The starting design was a 72-residue minibinder of three helices, modelled against a largely helical surface of a bacterial HTH tetR-type domain-containing protein.

Target sequence: MGRSDARRNRERLLEAATAAFTEHGAAASLESIARDAGVGIGTLYRHFPNREALVEAIYRAELAEVAEAAGQLLGRHPPTTALRRWMDRYASFVAAKRGMAESLQAIFDSGAMEPSQTRDSIVGAVELLLRAGADDGSLRADVRADDVVSSLIGIFLVSGSPEQTGRMLDLLVAGVSAT

Starting design: DDDDEAARRAFIAEFMFFMFEASEMSDENFEGIYERMMAEARERFGNNEELLRPLRRIYRRFRRRRRRRRRR

Here is the predicted structure of the unmutated complex.
């Protein structure tokens, strides 16, 4: 009971905070975030002692959602389709972090988030998709998930438009497909 | 002006994000992403040391962390 209520409060706080940081950046107010989430400011501070803790929690929650999306997509789609839709989800995650850029800077500078843990989550999601496709013969069995993730980062870095990104993702999926 | 400053801040944030994402990649990929983004910064904002110096500082911080992890 209480743990279920605390989990719902935490989720509401993270949703409200994501919206506030996206719209207002560094000017986002913790008091208005608590109000929008329907919880007291004391409850917010119990979950998140400071602004940096809240921003870190948002980033981790969104990363976890991207990682979890792989299994969810496989429950609804063939592996090749799941992989392609997952790439769109990951592209959206990357784009959204630009809107939180100033809020994330202190966390990256402090080392509070370890890049290895972040990358491991994403590589694990791609491994799940590639394994499912290899098992049913739709994706190549000789592709390293690490290379797919590195290729995605390269695409997001160099692409000049959403349309070009889509074409490059299509090429990548074709390259890992088993013909 | 204010639009130019906002563009530079957005670039710094994107730079930091890609350096963070590249931190576990190979040395060649990490360095390649750095050089690519520095070239883009010069193309869009010129040889503006008020932008380039912070970018170099960010890069050196991530590189030091990479070196410490590899030695351990």
């Amino acid at each position: 009971m209480g743990r279920s209520d605390a989990r719902r409060n935490r989720e509401r706080l993270l949703e409200a905070a994501t919206a506030a940081f996206t719209e207002h950046g560094a000017a986002a107010s913790l008091e208005s975030i608590a109000r929008d989430a329907g919880v007291g400011i004391g409850t917010l501070y119990r979950h998140f002692p400071n602004r940096e803790a809240l921003v870190e929690a948002i980033y981790r929650a969104e990363l976890a959602e991207v990682a979890e999306a792989a299994g969810q997509l496989l429950g609804r789609h063939p592996p090749t389709t799941a992989l392609r839709r997952w790439m769109d989800r990951y592209a959206s995650f990357v784009a959204a972090k630009r809107g939180m850029a100033e809020s994330l800077q202190a966390i990256f500078d402090s080392g509070a988030m370890e890049p290895s843990q972040t990358r491991d989550s994403i590589v694990g999601a791609v491994e799940l998709l590639l394994r499912a496709g290899a098992d049913d013969g739709s994706l190549r069995a000789d592709v390293r998930a690490d290379d797919v993730v590195s290729s995605l980062i390269g695409i997001f870095l160099v692409s000049g438009s959403p349309e070009q990104t889509g074409r490059m993702l299509d090429l990548l999926v074709a390259g890992v497909s088993a013909t | 002006d204010d639009d130019d400053e906002a563009a530079r801040r957005a670039f710094i944030a994107e730079f930091m994000f890609f350096m963070f994402e590249a931190s576990e990649m190979s040395d060649e990929n990490f360095e390649g992403i750095y050089e690519r983004m520095m070239a883009e910064a010069r193309e869009r904002f010129g040889n503006n040391e008020e932008l380039l110096r912070p970018l170099r500082r960010i890069y050196r911080r991530f590189r030091r962390r990479r070196r410490r992890r590899r030695r351990r």

The binder's first helix supplied most of the interface, setting Phe17, Phe18 and Phe20 against the target, with Glu14 and Glu21 making polar contacts alongside. The following loop lay against target Pro115, Ser116, Arg119 and Ser150. The second helix covered target Leu157 and Val158, and the third reached target Phe108 and Asp109. All structures and binding outcomes here were computed predictions, not measurements. Each variant made one change to the parent sequence, meaning the best design up to that point.

M25N was predicted to weaken binding. In the binder's loop, Met25 had rested on target Ser150. The variant could not be placed on the target with confidence, so a cost from the shorter, more polar side chain could only be inferred.

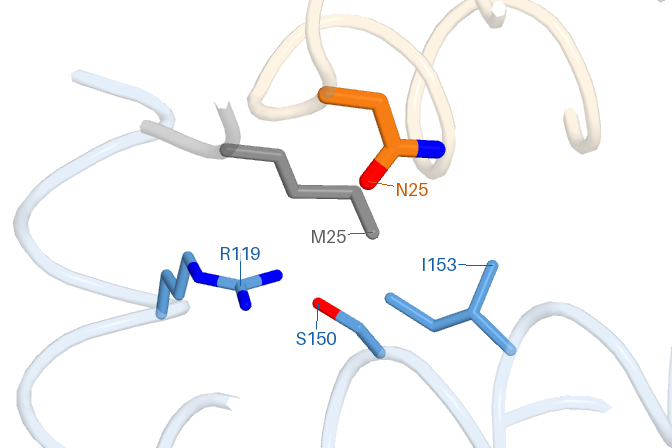
M25N near target Arg119, Ser150 and Ile153, with the old side chain in gray, the new one in orange and target residues in blue. In every panel, a dashed line is a polar contact in that particular model; the text counts only contacts that most of the models share.

I33R ranked worse than the parent sequence. Ile33, in the binder's second helix, had packed against target Leu157, and the arginine variant gave no reliable model of the complex. A long, charged side chain was probably a poor partner for leucine.

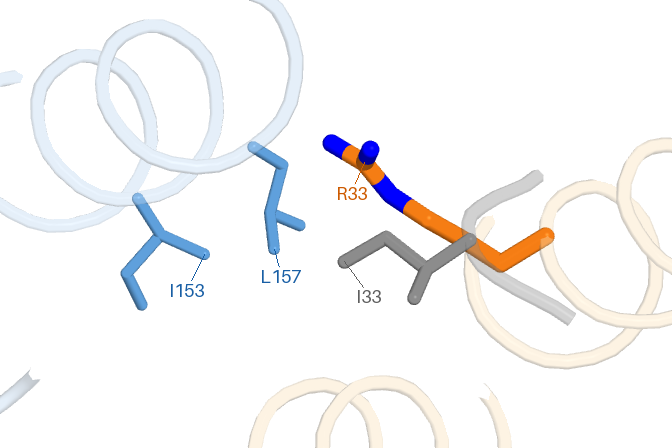
I33R with target Ile153 and Leu157.

F11Y left the ranking essentially unchanged and was not kept. Neither ring made a consistent target contact from this position in the first helix, so the added hydroxyl had no evident partner across the interface.

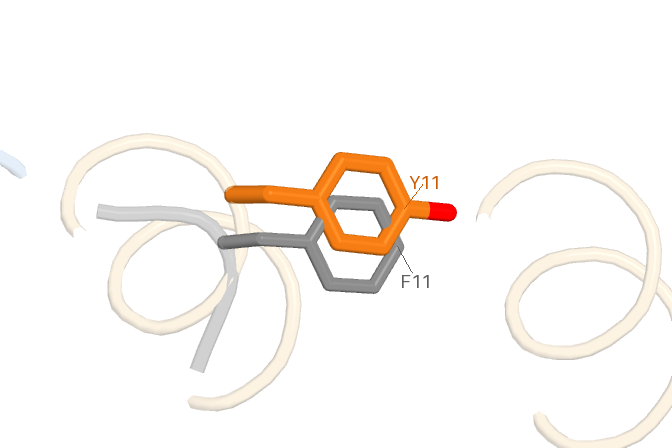
F11Y, with no target residue near enough to be drawn.

N29L was predicted to improve binding and entered the parent sequence. In the second helix, both asparagine and leucine only grazed target Ser150, so the contacts did not explain the gain. Leucine's greater tendency to form helices may have steadied this part of the binder.

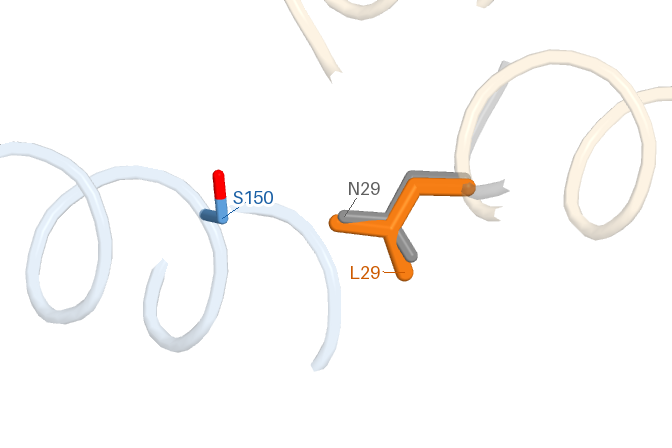
N29L beside target Ser150.

E14A was predicted to impair binding. Glu14 of the binder's first helix had formed a salt bridge with target Arg98, which alanine scarcely reached. Losing that charge pair was the likely cost.

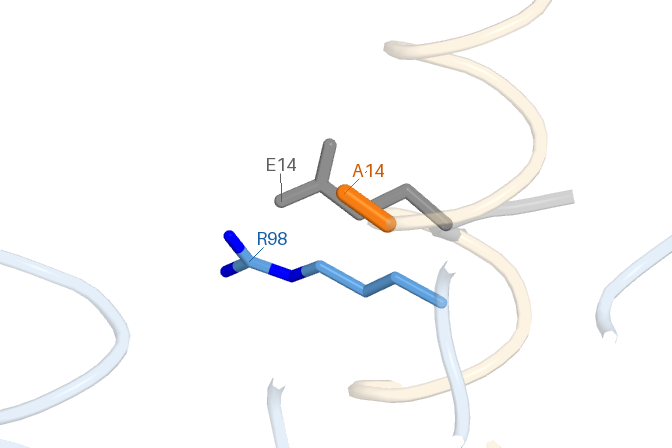
E14A beside target Arg98.

With M37W, the design ranked worse. Tryptophan lay against target Leu157 from the second helix, as methionine had, and found no additional partner. The contacts gave no clear cause, although a large, rigid ring may have fitted less easily than a flexible chain.

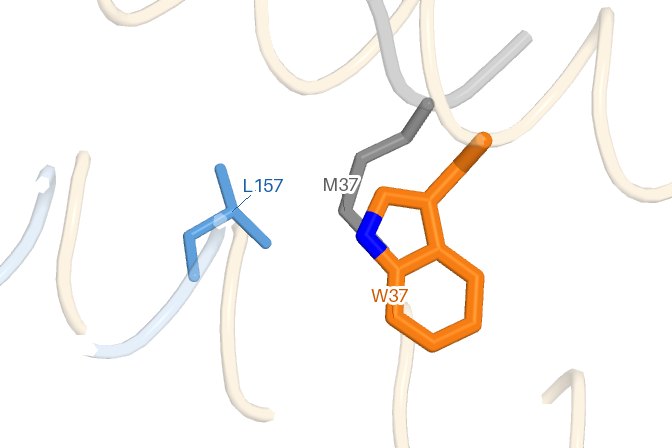
M37W with target Leu157.

F20L was predicted to weaken binding. Phe20, in the binder's first helix, had nestled against target Phe108, Met113, Glu114, Pro115 and Thr118. Leucine kept only Phe108 of these and met target Lys97, Ala101 and Leu104 as the binder shifted. Other contacts were rearranged: binder Phe18 lost target Ile153, for example, while binder Phe17 gained target Leu157. The smaller side chain apparently could not hold the original placement.

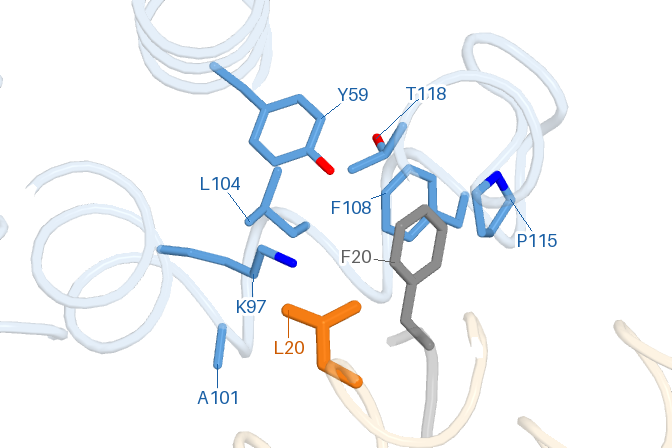
F20L among target Tyr59, Lys97, Ala101, Leu104, Phe108, Pro115 and Thr118.

F20T also ranked worse. Of the ring's partners, threonine retained only target Phe108 and Pro115. Binder Glu21 gained a salt bridge to target Lys97, but binder Met16 and Arg65 lost their contacts with target Phe108, and binder Ser23 left target Pro115. A small polar residue probably covered too little of this surface.

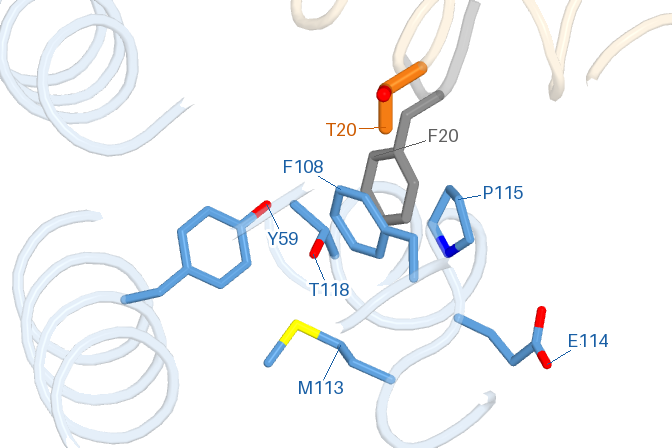
F20T among target Tyr59, Phe108, Met113, Glu114, Pro115 and Thr118.

For I33M, the prediction was weaker binding. Methionine preserved the contact with target Leu157, and binder Arg61 added packing against target Asp109, so no lost contact accounted for the result. The position may have favored a compact, beta-branched side chain over a longer, flexible one.

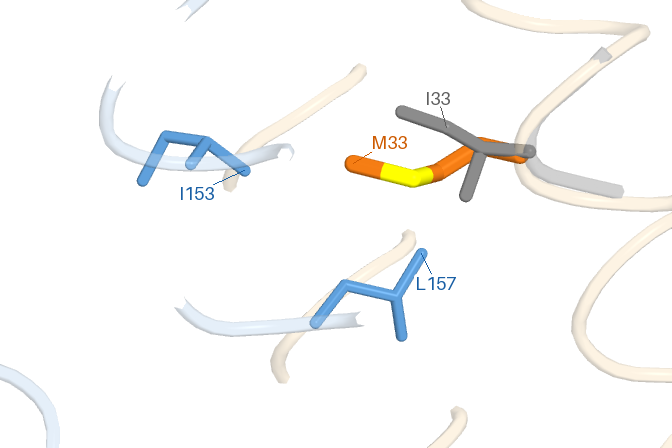
I33M with target Ile153 and Leu157.

F18Y was predicted to impair binding severely. From the first helix, binder Phe18 had contacted target Arg98, Ile153, Phe156 and Leu157. Tyrosine kept only Leu157, adding a hydrogen bond to its backbone. Binder Phe20 also lost target Glu114, and binder Arg36 lost target Val158. This mostly nonpolar site seemed unable to accommodate a hydroxyl without giving up much of the ring's packing.

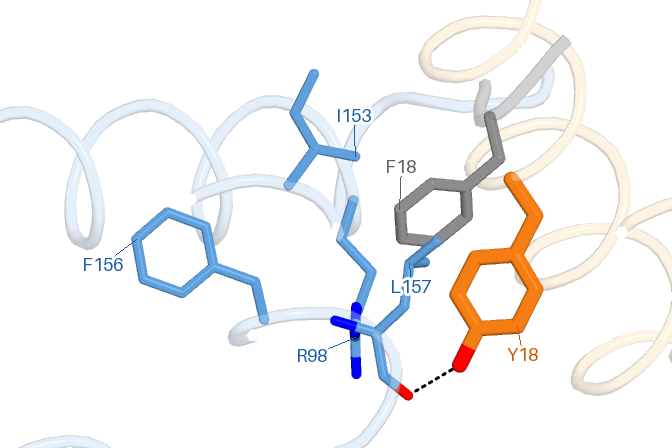
F18Y among target Arg98, Ile153, Phe156 and Leu157.

E21D ranked worse than the parent sequence. Aspartate kept this first-helix position against target Ile153 and added a salt bridge to target Lys97. However, binder Phe17 exchanged target Val94 for Leu104, and binder Arg69 lost its salt bridge to target Glu114. The shorter acid may have formed its new pair at the expense of the fit elsewhere.

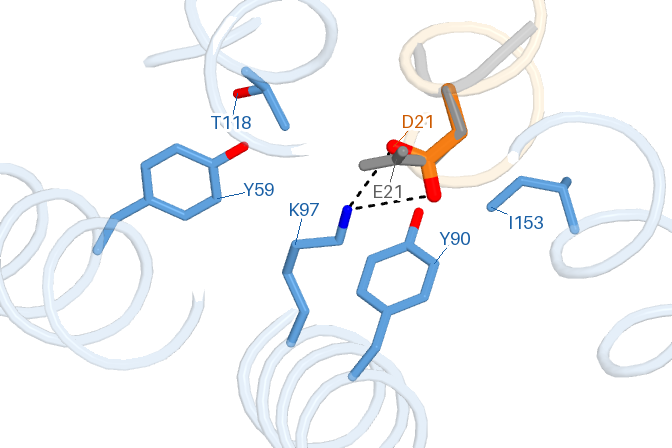
E21D among target Tyr59, Tyr90, Lys97, Thr118 and Ile153.

R61K was predicted to strengthen binding and was carried forward with N29L. In the third helix, lysine formed a salt bridge with target Asp109 just as arginine had. The charges remained complementary, but the contacts did not show why lysine was preferred.

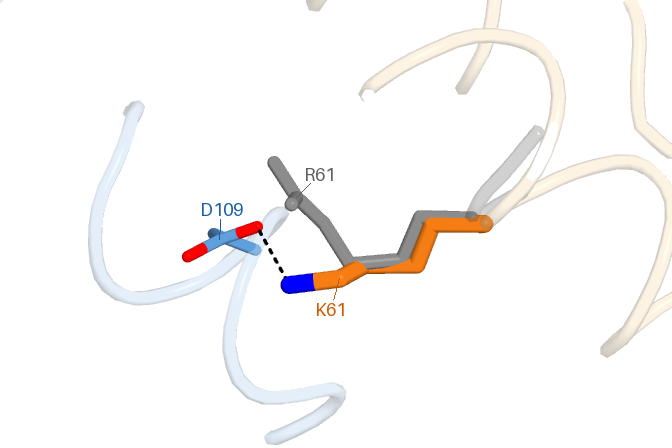
R61K beside target Asp109.

F17L ranked far worse. Phe17, in the binder's first helix, had spanned target Val94, Lys97, Arg98 and Phe108, and leucine no longer reached Val94. Binder Glu21 also gave up target Ile153 for a salt bridge with target Lys97. The broad ring probably filled the space along the hydrocarbon stems of the target's lysine and arginine more completely.

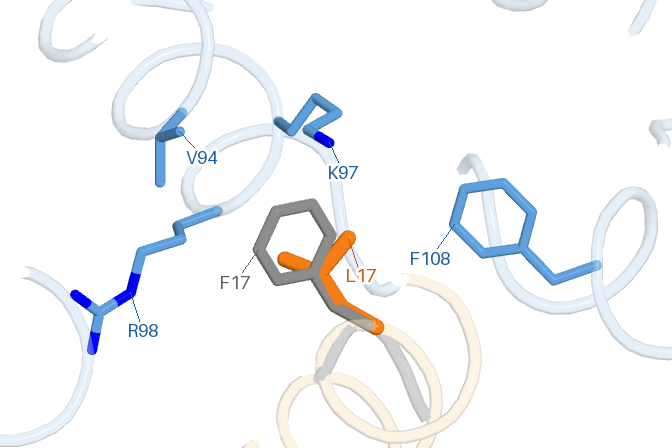
F17L among target Val94, Lys97, Arg98 and Phe108.

F20Y was predicted to impair binding. Tyrosine kept all of the phenylalanine's partners and added hydrogen bonds to target Thr118 and the backbone of target Met113 and Glu114, while binder Phe62 lost target Phe108. The new bonds may not have repaid that loss and the cost of removing the hydroxyl from water. Together with F20L and F20T, this suggested a preference for a large, wholly nonpolar ring.

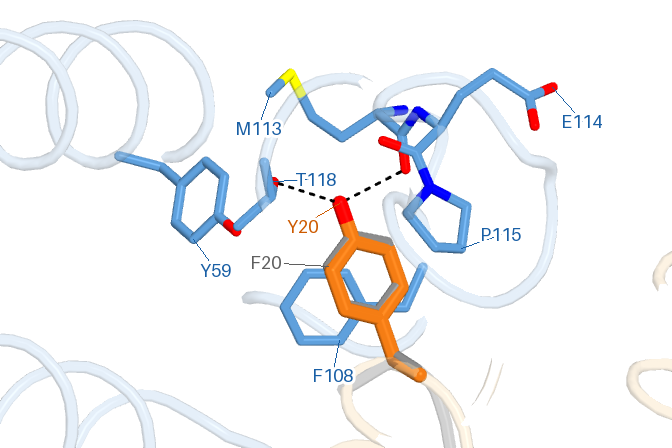
F20Y among target Tyr59, Phe108, Met113, Glu114, Pro115 and Thr118.

R36Y ranked better and joined N29L and R61K in the parent sequence. From the second helix, both side chains lay on target Leu157 and Val158. Since the partners were unchanged, the reason was uncertain, but an aromatic ring plausibly suited this hydrophobic patch better than a charged residue did.

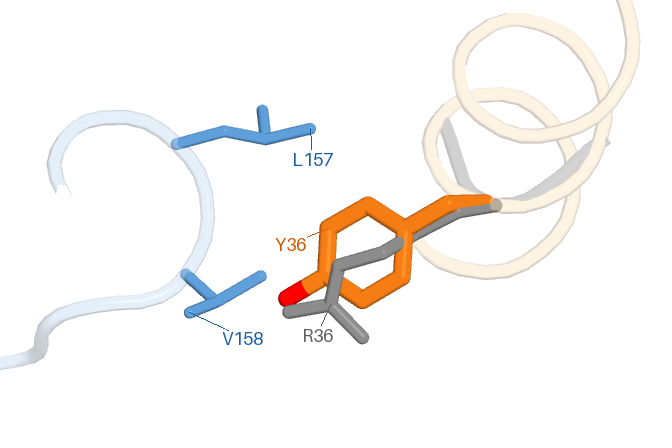
R36Y with target Leu157 and Val158.

I33V made little difference to predicted binding, and isoleucine was retained. Valine still reached target Leu157 despite being one carbon smaller. Set beside the arginine and methionine variants, this supported a preference for a compact, beta-branched hydrophobic residue.

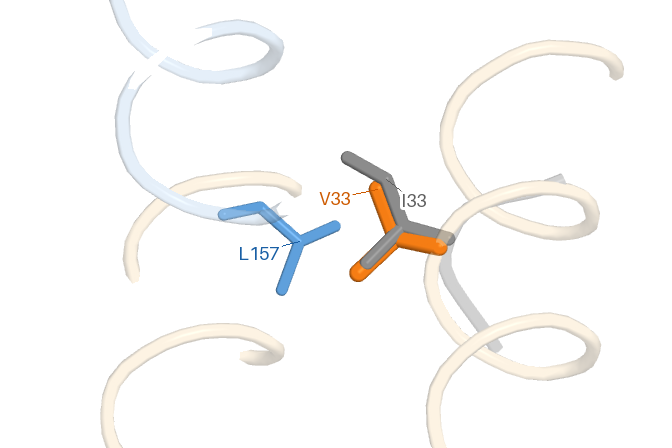
I33V beside target Leu157.

E24L was predicted to weaken binding greatly. In the binder's loop, Glu24 had lain against target Pro115, Ser116 and Arg119. Leucine traded Ser116 for target Thr118 and made a backbone hydrogen bond to Arg119. Binder Phe18, Phe20 and Met25 gained packing, but binder Arg9 lost its salt bridge to target Glu102, and binder Met16 and Phe17 lost target Asp109 and Phe108, respectively. Removing a negative charge beside target Arg119 may have been unfavorable in itself and may also have unsettled the first helix.

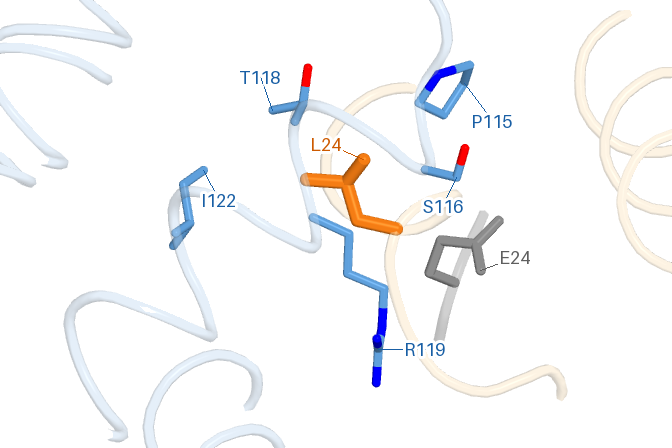
E24L among target Pro115, Ser116, Thr118, Arg119 and Ile122.

The best design overall combined N29L, R61K and R36Y. It ranked far better than the starting design, and its interface was predicted with confidence.

Final design: DDDDEAARRAFIAEFMFFMFEASEMSDELFEGIYEYMMAEARERFGNNEELLRPLRRIYRKFRRRRRRRRRR

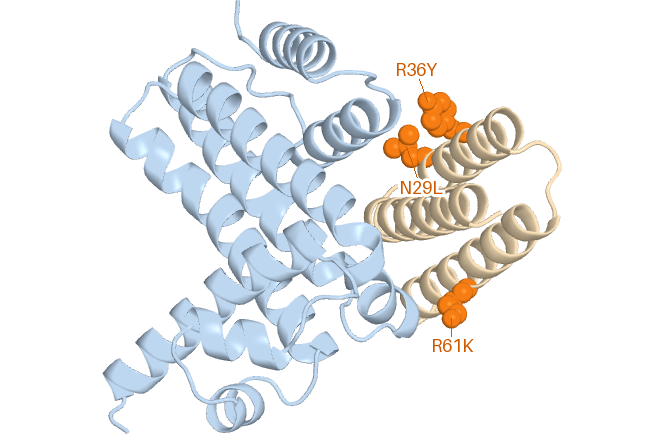
The final complex, with the target in pale blue, the binder in pale orange and the side chains that differ from the start as orange spheres.

The predictions favored an interface built on phenylalanines at binder positions 17, 18 and 20, facing the target around Val94, Ile153 and Phe108, respectively. Around this core they favored glutamate at binder positions 14, 21 and 24, methionine at 25, and lysine at 61 opposite target Asp109. Over target Leu157 and Val158, the preferred binder residues were isoleucine or valine at 33, tyrosine at 36 and methionine at 37. Leucine was favored at 29 despite making little contact.

The changes to avoid, according to these models, were smaller side chains at 17, 20 or 25, a hydroxyl at 18 or 20, longer or bulkier residues at 33 or 37, a shorter acid at 21, and loss of the acid at 14 or 24. New hydrogen bonds and salt bridges did not improve predicted binding when they came with the loss of existing packing.